# Side-chain changes in a minibinder for a STAS/SEC14 domain-containing protein

The target was a STAS/SEC14 domain-containing protein from Alteromonadales.

Target sequence: MFSIHGEWKIEVCGNVVVQWFSGTWNEEAIIAYVKEFRAKTSPLKGSPWAIVSSFEDWEFGVPAIDKHIEEHCQWFKNNGCSKDCHIYTESAAKEMQLERLIPHTDASYERQVFTNAEDASTWLASHGFLIDGLSINRIANQ

Starting binder sequence: MYEELKRLLRQYGLDPDNQDVLEFLNQAHRFYHNALEHSGRTEEEIMAYIREQMAEFRDFFRANLPDYGGVKVR

Computed backbone of the complex, before any changes:
Amino acid sequence: MFSIHGEWKIEVCGNVVVQWFSGTWNEEAIIAYVKEFRAKTSPLKGSPWAIVSSFEDWEFGVPAIDKHIEEHCQWFKNNGCSKDCHIYTESAAKEMQLERLIPHTDASYERQVFTNAEDASTWLASHGFLIDGLSINRIANQ
Amino acid sequence: MYEELKRLLRQYGLDPDNQDVLEFLNQAHRFYHNALEHSGRTEEEIMAYIREQMAEFRDFFRANLPDYGGVKVR
């Protein structure tokens, strides 16, 4: 069977989850990532929290991961994630890929794309989620 | 494989001289090799997925990049 292919980091900073994704992902990777994400975010349940993720190093995933991503995104939306920041240098390809997979903004969940950590930090702060750009960059700039 | 992917993009009406199309091409090329080596999928499955992504990108590109290439929509 296949080993995990694809890399990630998850760090919980107060009520903000900071993530970094890299490479091409197989099904083993998404399964392992979801397990780690949900374990680390379990203490945040009961109050709103936010996600900020770097997709700068991310590539396509294999088709098998699409359903896992969709199910996971519904999970965190339904389990307290109210703000979801995506960071990547402007890319029509990444926008097309990520827009297709990530839940639409609604009354309880808002997704926003930024080209840098400082803008994401500013936006999160305006909604009560405090994290500085240096903390984001430490994780996102592997 | 890079030249084959470039030729395929042109068949979809996507010009690799455009910066957004070139970025897509480079990503698809890295994806192809990584998926072939590490995903357990056949080349046929990988190329079918890439063609699906090219069609989606073509539609996205036409709908969201009405100016010339290199102009992003977000």

All structures and outcomes described here were predicted by computation, and none was tested experimentally.

## The binder's helices and the loop after helix 2

The first mutant carried methionine in place of Arg41, a binder loop residue that only grazed the target's Ala64. Our model suggested that this mutation greatly enhanced recognition of the target. Met41 lay against target Val62 and Pro63, and binder His38 gained a backbone hydrogen bond with target Asn26, although binder Phe24 and Gln27 gave up contacts elsewhere. A flexible, nonpolar side chain probably suited the hydrophobic valine and proline better than a charged one did. This mutant became the parent sequence.

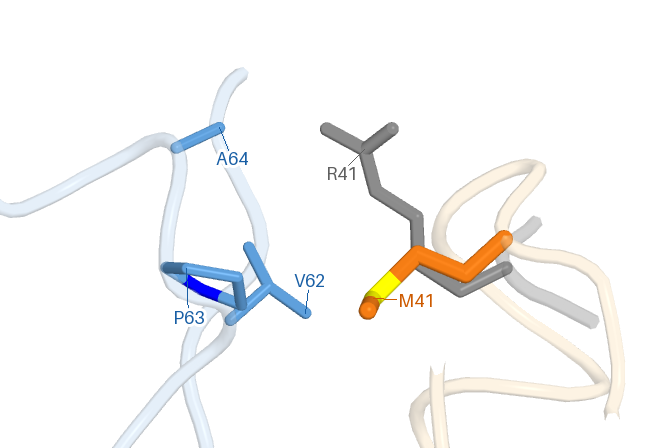
Methionine (orange) in place of binder Arg41 (gray), with target Val62, Pro63 and Ala64 in blue. Here and below, any dashes link polar atoms that lie close in one sampled model; the text follows the consensus of the predictions, so the two can differ.

The next mutation put tryptophan in place of Asn34 in binder helix 2. The asparagine had rested on target His5 and formed hydrogen bonds with both His5 and Thr24. The sequence containing Trp34 was predicted to bind more loosely, and Asn34 was retained. The indole contacted target His5, Thr24 and Val62 but made neither hydrogen bond, so the added surface apparently failed to compensate for the lost polar interactions.

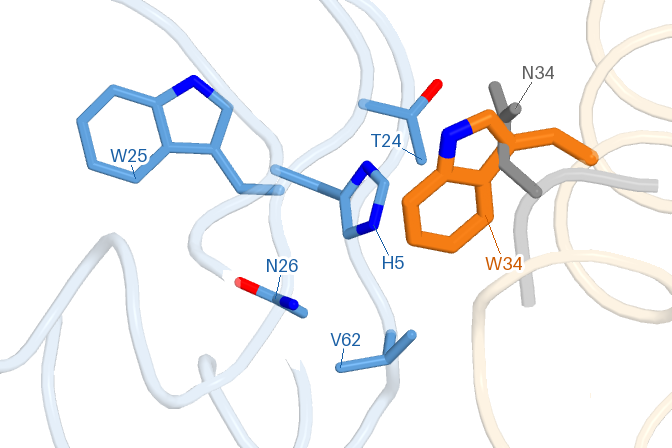
Tryptophan in place of binder Asn34, with target His5, Thr24, Trp25, Asn26 and Val62.

In binder helix 1, phenylalanine was tried in place of Tyr12, which had no persistent contact with the target. With this mutation introduced, binding was expected to stay about the same. Phe12 was similarly uninvolved, suggesting that the hydroxyl group mattered little to the interface. The parent sequence kept its tyrosine.

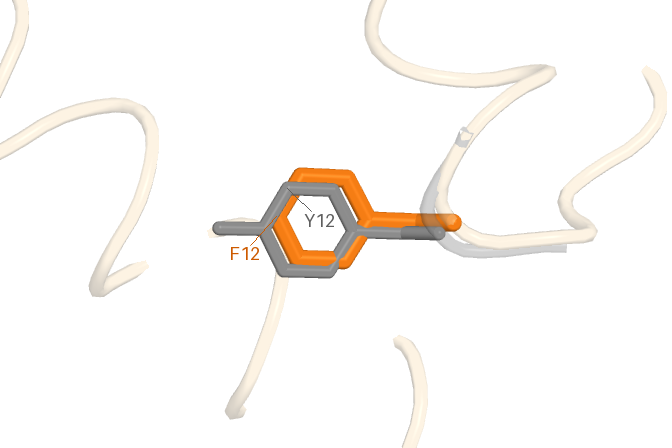
Phenylalanine in place of binder Tyr12, with no target residue near enough to be shown.

Another mutant had glutamine in place of Met41, the binder loop residue lying against target Val62 and Pro63. When it was set against the parent sequence, its computed binding was far inferior, and methionine stayed. Gln41 still met Pro63 but no longer Val62. Glutamine resembles methionine in size but ends in a polar amide. Since arginine had also fared poorly, this position seemed to require hydrophobic character as well as reach.

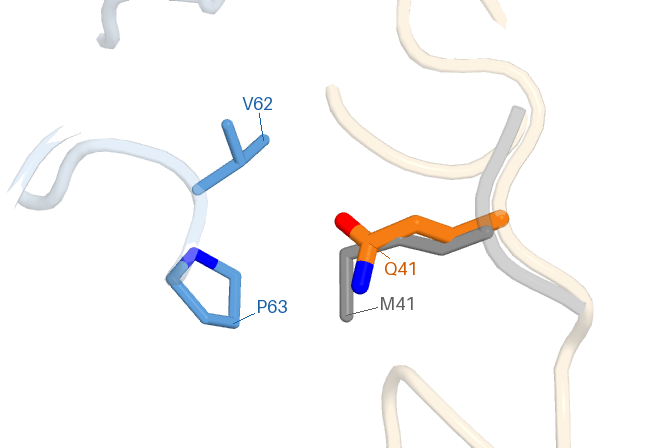
Glutamine in place of binder Met41, beside target Val62 and Pro63.

Histidine was then put in place of Tyr49, whose ring extended from binder helix 3 onto target Phe60 and Pro63. Swapping it in left a much weaker predicted binder, which was discarded. This mutant could not be positioned reliably on the target, so its contacts were unknown. One possibility was that the smaller, more polar ring covered the hydrophobic patch inadequately.

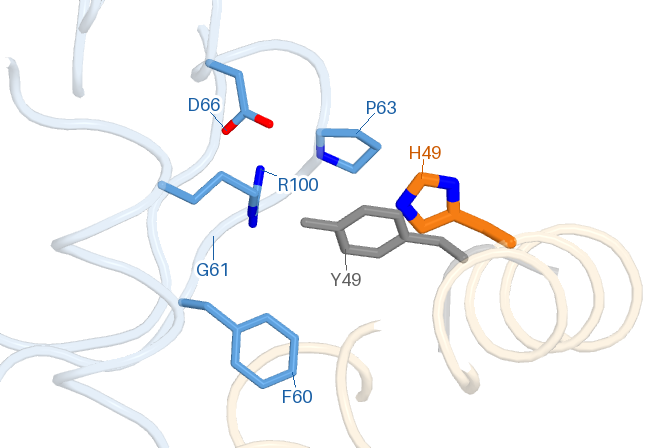
Histidine in place of binder Tyr49, superimposed on the parent's pose, with target Phe60, Gly61, Pro63, Asp66 and Arg100.

## Along helix 2 and into the loop

In binder helix 2, leucine was introduced in place of Asp20, which touched target Ala92. The model suggested that recognition of the target was essentially unaffected. Leu20 reached target Glu90 as well as Ala92, and binder Glu23 and Phe24 gained contacts, while binder Tyr49 lost its contact with target Phe60. These changes may have offset one another, and the mutation was not carried forward.

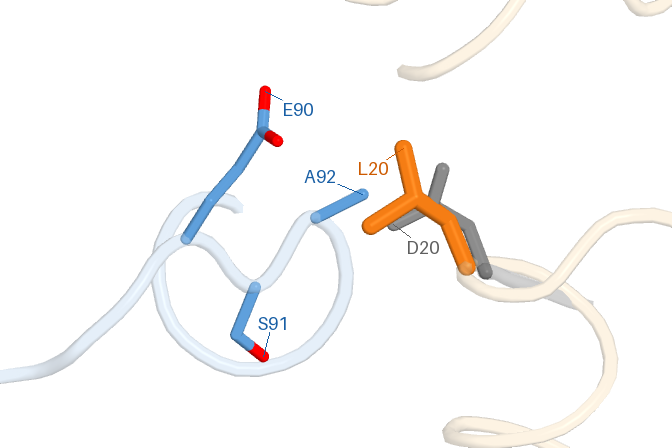
Leucine in place of binder Asp20, near target Glu90, Ser91 and Ala92.

Farther along the helix, glutamine was tried in place of binder His38, which leaned on target His5 and shared a backbone hydrogen bond with target Asn26. The sequence containing Gln38 bound more loosely in the prediction and was set aside. Glutamine preserved both interactions, so its own contacts did not explain the result. The cost may have been indirect, because binder Asn34 no longer packed against target His5, nor binder Tyr49 against target Phe60.

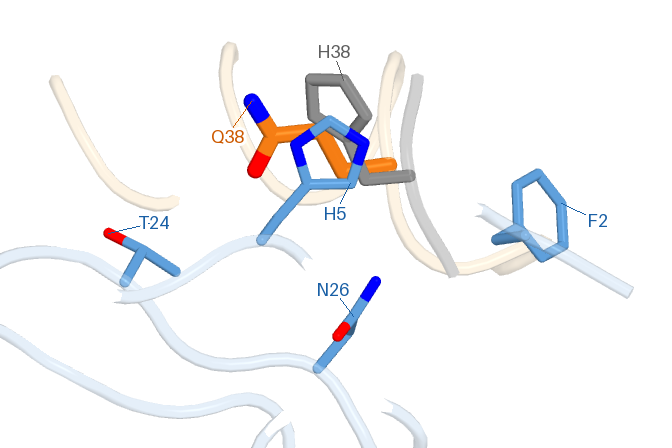
Glutamine in place of binder His38, with target Phe2, His5, Thr24 and Asn26.

The adjoining binder loop received methionine in place of Ser39, a small residue touching target Val62. When this mutation was introduced, modelled binding weakened, and serine was kept. Met39 spread across target His5, Thr24, Asn26 and Val62, but the backbone hydrogen bond between binder His38 and target Asn26 disappeared. As at binder position 34, a bulkier residue seemed to gain surface at the expense of a useful polar interaction.

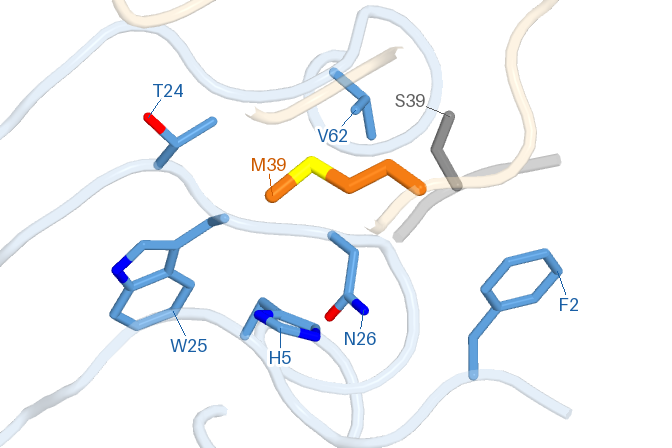
Methionine in place of binder Ser39, among target residues including His5, Thr24, Asn26 and Val62.

## The C-terminal tail and the face of helix 2

In the binder's tail, histidine was put in place of Val73, which only brushed target Glu95. Compared with the parent sequence, this mutant was practically indistinguishable in predicted binding. His73 formed no lasting contact with the target, so probably neither residue contributed much. Valine remained.

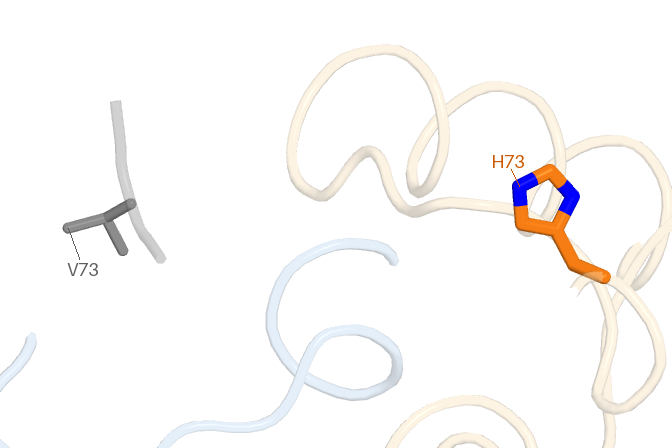
Histidine in place of binder Val73, with the parent overlaid on the mutant's pose and no target residue close enough to draw.

A nearby mutation placed arginine at the site of binder Val71, which had no stable contact with the target. Swapping in arginine produced a stronger predicted binder. Arg71 formed a salt bridge with target Glu90 and a hydrogen bond to its backbone, while binder Tyr68 settled against target Ser91. The long, positively charged side chain appeared to reach an acidic partner that valine could not engage. Arg71 joined Met41 in the parent sequence.

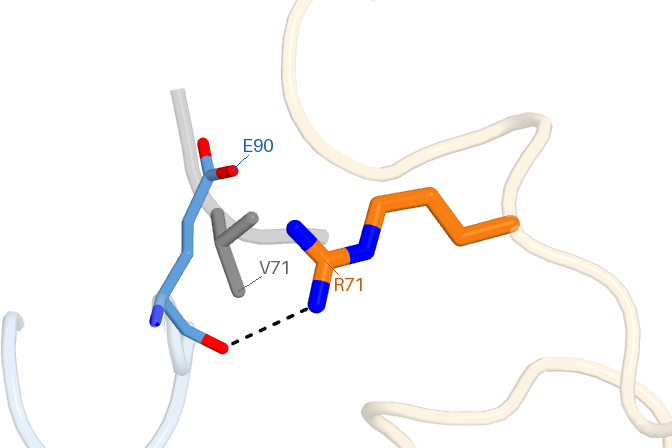
Arginine in place of binder Val71, with the parent overlaid on the mutant's pose and target Glu90 shown.

Back in binder helix 2, glutamate was tried in place of Phe24, which made only glancing contact with target Phe60 and Ala93. Our model indicated that this mutation hindered recognition, and it was not retained. Glu24 merely skimmed Ala93, and the contacts lost elsewhere included that of binder Phe31 with target Phe60. A carboxylate was probably a poor neighbour for this nonpolar surface, even where the original ring had touched it only lightly.

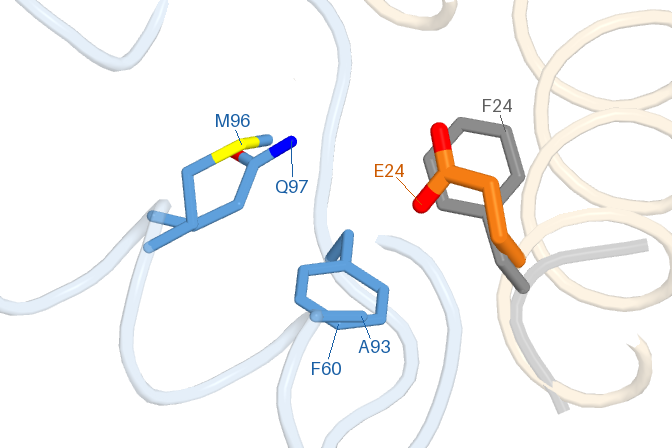
Glutamate in place of binder Phe24, with target Phe60, Ala93, Met96 and Gln97.

The following mutant carried aspartate in place of binder Arg71, which had engaged both the side chain and the backbone of target Glu90. The sequence containing Asp71 was predicted to bind far more loosely, so arginine stayed. Aspartate found no steady partner, and binder Tyr68 lost its contact with target Ser91. Like valine, aspartate was presumably too short to reach Glu90, and its negative charge may also have repelled the glutamate.

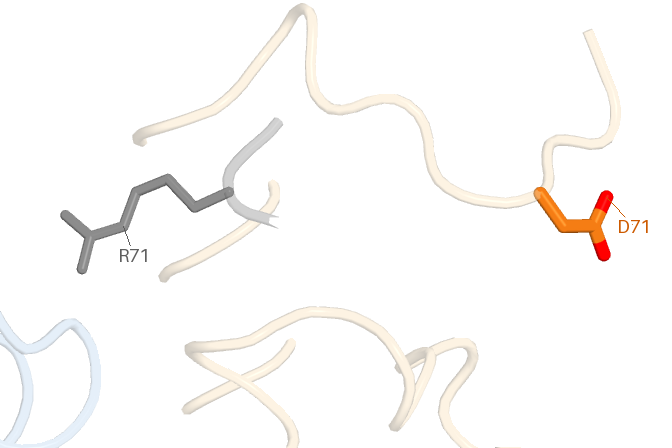
Aspartate in place of binder Arg71, with the parent overlaid on the mutant's pose and no target residue within drawing range.

Leucine was next put in place of Ala28, a residue of binder helix 2 that scarcely reached target Phe60. With leucine introduced, computed binding stayed about the same. Leu28 rested against that phenylalanine, and binder Gln27 gained a hydrogen bond to target Gln97, but binder Asn34 lost its hydrogen bond to target His5. The gains and the loss may have balanced, and the parent sequence kept alanine.

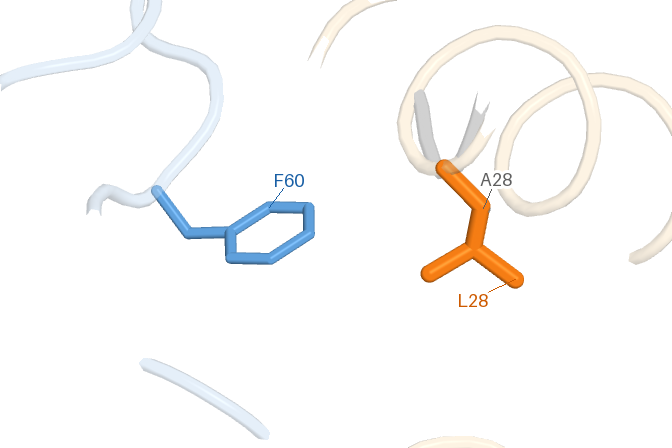
Leucine in place of binder Ala28, next to target Phe60.

## The face of helix 3

In binder helix 3, methionine was introduced in place of Glu56, which formed a salt bridge with target Arg100. Set against the parent sequence, this mutant showed superior predicted binding. Met56 lay along Arg100, while binder Gln53 gained contact with target Phe60 and a hydrogen bond to target Gln97. Arginine offers a hydrocarbon stem as well as a charge, and exposed salt bridges often contribute little because water competes for both partners. Nonpolar packing, together with the new Gln53 contacts, may therefore have outweighed the lost ion pair. Met56 was added to the parent sequence.

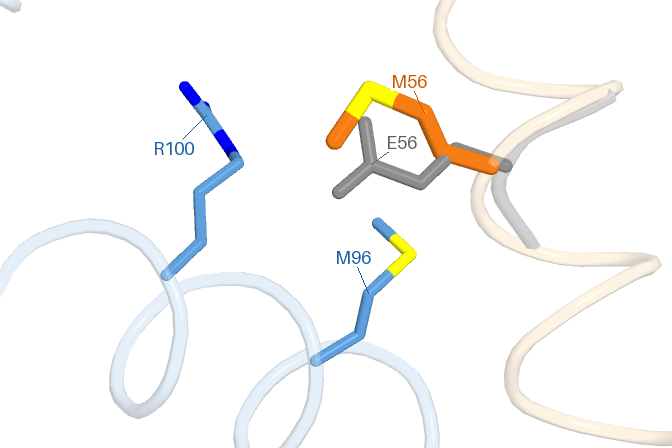
Methionine in place of binder Glu56, with target Met96 and Arg100.

Asparagine was then tried in place of binder Gln53, which now touched target Phe60 and hydrogen-bonded to target Gln97. The swap left a weaker binder in the model and was not kept. Asn53 preserved the hydrogen bond but lost the contact with Phe60. Because the two amides differ by a single methylene group, glutamine's extra length was probably what allowed it to serve both partners.

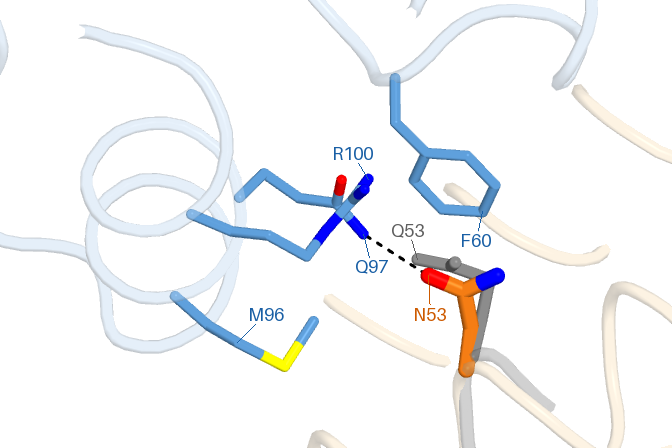
Asparagine in place of binder Gln53, with target Phe60, Met96, Gln97 and Arg100.

Another mutation put lysine in place of binder Tyr68, which covered target Ser91 and Ala92 and formed a hydrogen bond with target Glu95. The model suggested that lysine hindered recognition, and tyrosine was retained. Lys68 held no consistent contact despite the nearby glutamate, and binder Asp20 lost its hydrogen bond to the backbone of target Ala92. A complementary charge was apparently no substitute for a flat ring bearing a well-placed hydroxyl.

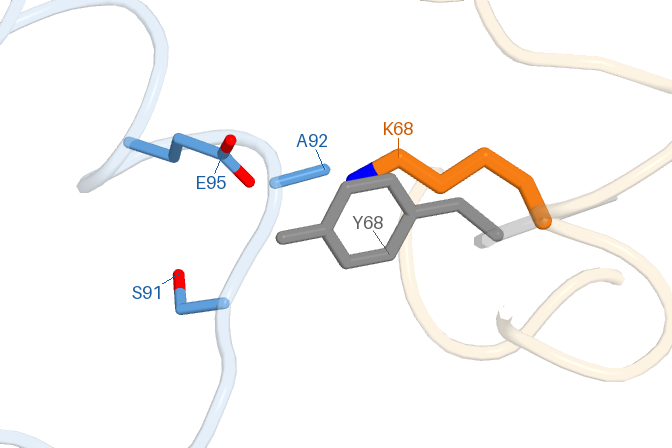
Lysine in place of binder Tyr68, near target Ser91, Ala92 and Glu95.

Serine was introduced in place of binder Phe57, whose ring sat on target Ala92, Ala93 and Met96. The sequence containing Ser57 was computed to bind much more loosely, and Phe57 stayed. Serine only grazed Met96. Binder Phe61 and Leu65 came into contact with target Ala92, but binder Asp20 lost its backbone hydrogen bond there and binder Tyr68 lost its packing. Removing the ring probably left a hydrophobic gap that these rearrangements could not fill.

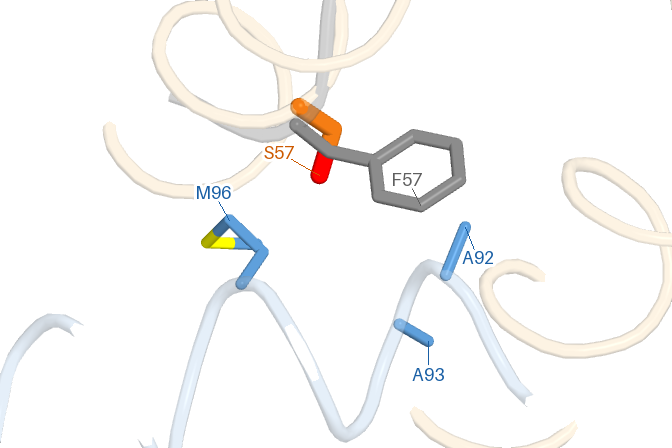
Serine in place of binder Phe57, with target Ala92, Ala93 and Met96.

## The interface as a whole

The best design combined Met41, Met56 and Arg71, and its predicted binding was far better than that of the starting sequence.

Final binder sequence: MYEELKRLLRQYGLDPDNQDVLEFLNQAHRFYHNALEHSGMTEEEIMAYIREQMAMFRDFFRANLPDYGGRKVR

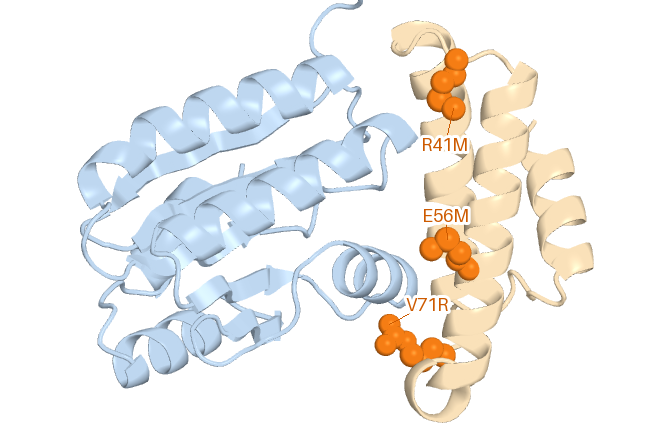
The final complex, with the target in pale blue, the binder in pale orange and the side chains that differ from the start as orange spheres.

The predictions favored a binder that covered two largely nonpolar areas of the target. At target Phe60 to Pro63, they preferred hydrophobic methionine at binder position 41 and a large aromatic ring at 49, with glutamine at 53 long enough to span target Phe60 and Gln97. At target Ser91 to Met96, they preferred the aromatic binder residues Phe57 and Tyr68. Binder Phe31 and Phe60 also lay on the first and second areas respectively, although neither was varied.

Around these areas, the predictions favored binder Asn34 and His38 facing target His5, a small residue at binder position 39, and methionine at 56 against target Arg100. They also favored a long, basic residue at binder position 71 near target Glu90, though only its hydrogen bond to the backbone persisted in the final model. The mutations tried at binder positions 12, 20, 28 and 73 made little difference. The predictions disfavored polar or smaller replacements on the hydrophobic areas, negative charge at binder positions 24 and 71, and added bulk at 34 or 39 that gained surface by sacrificing hydrogen bonds.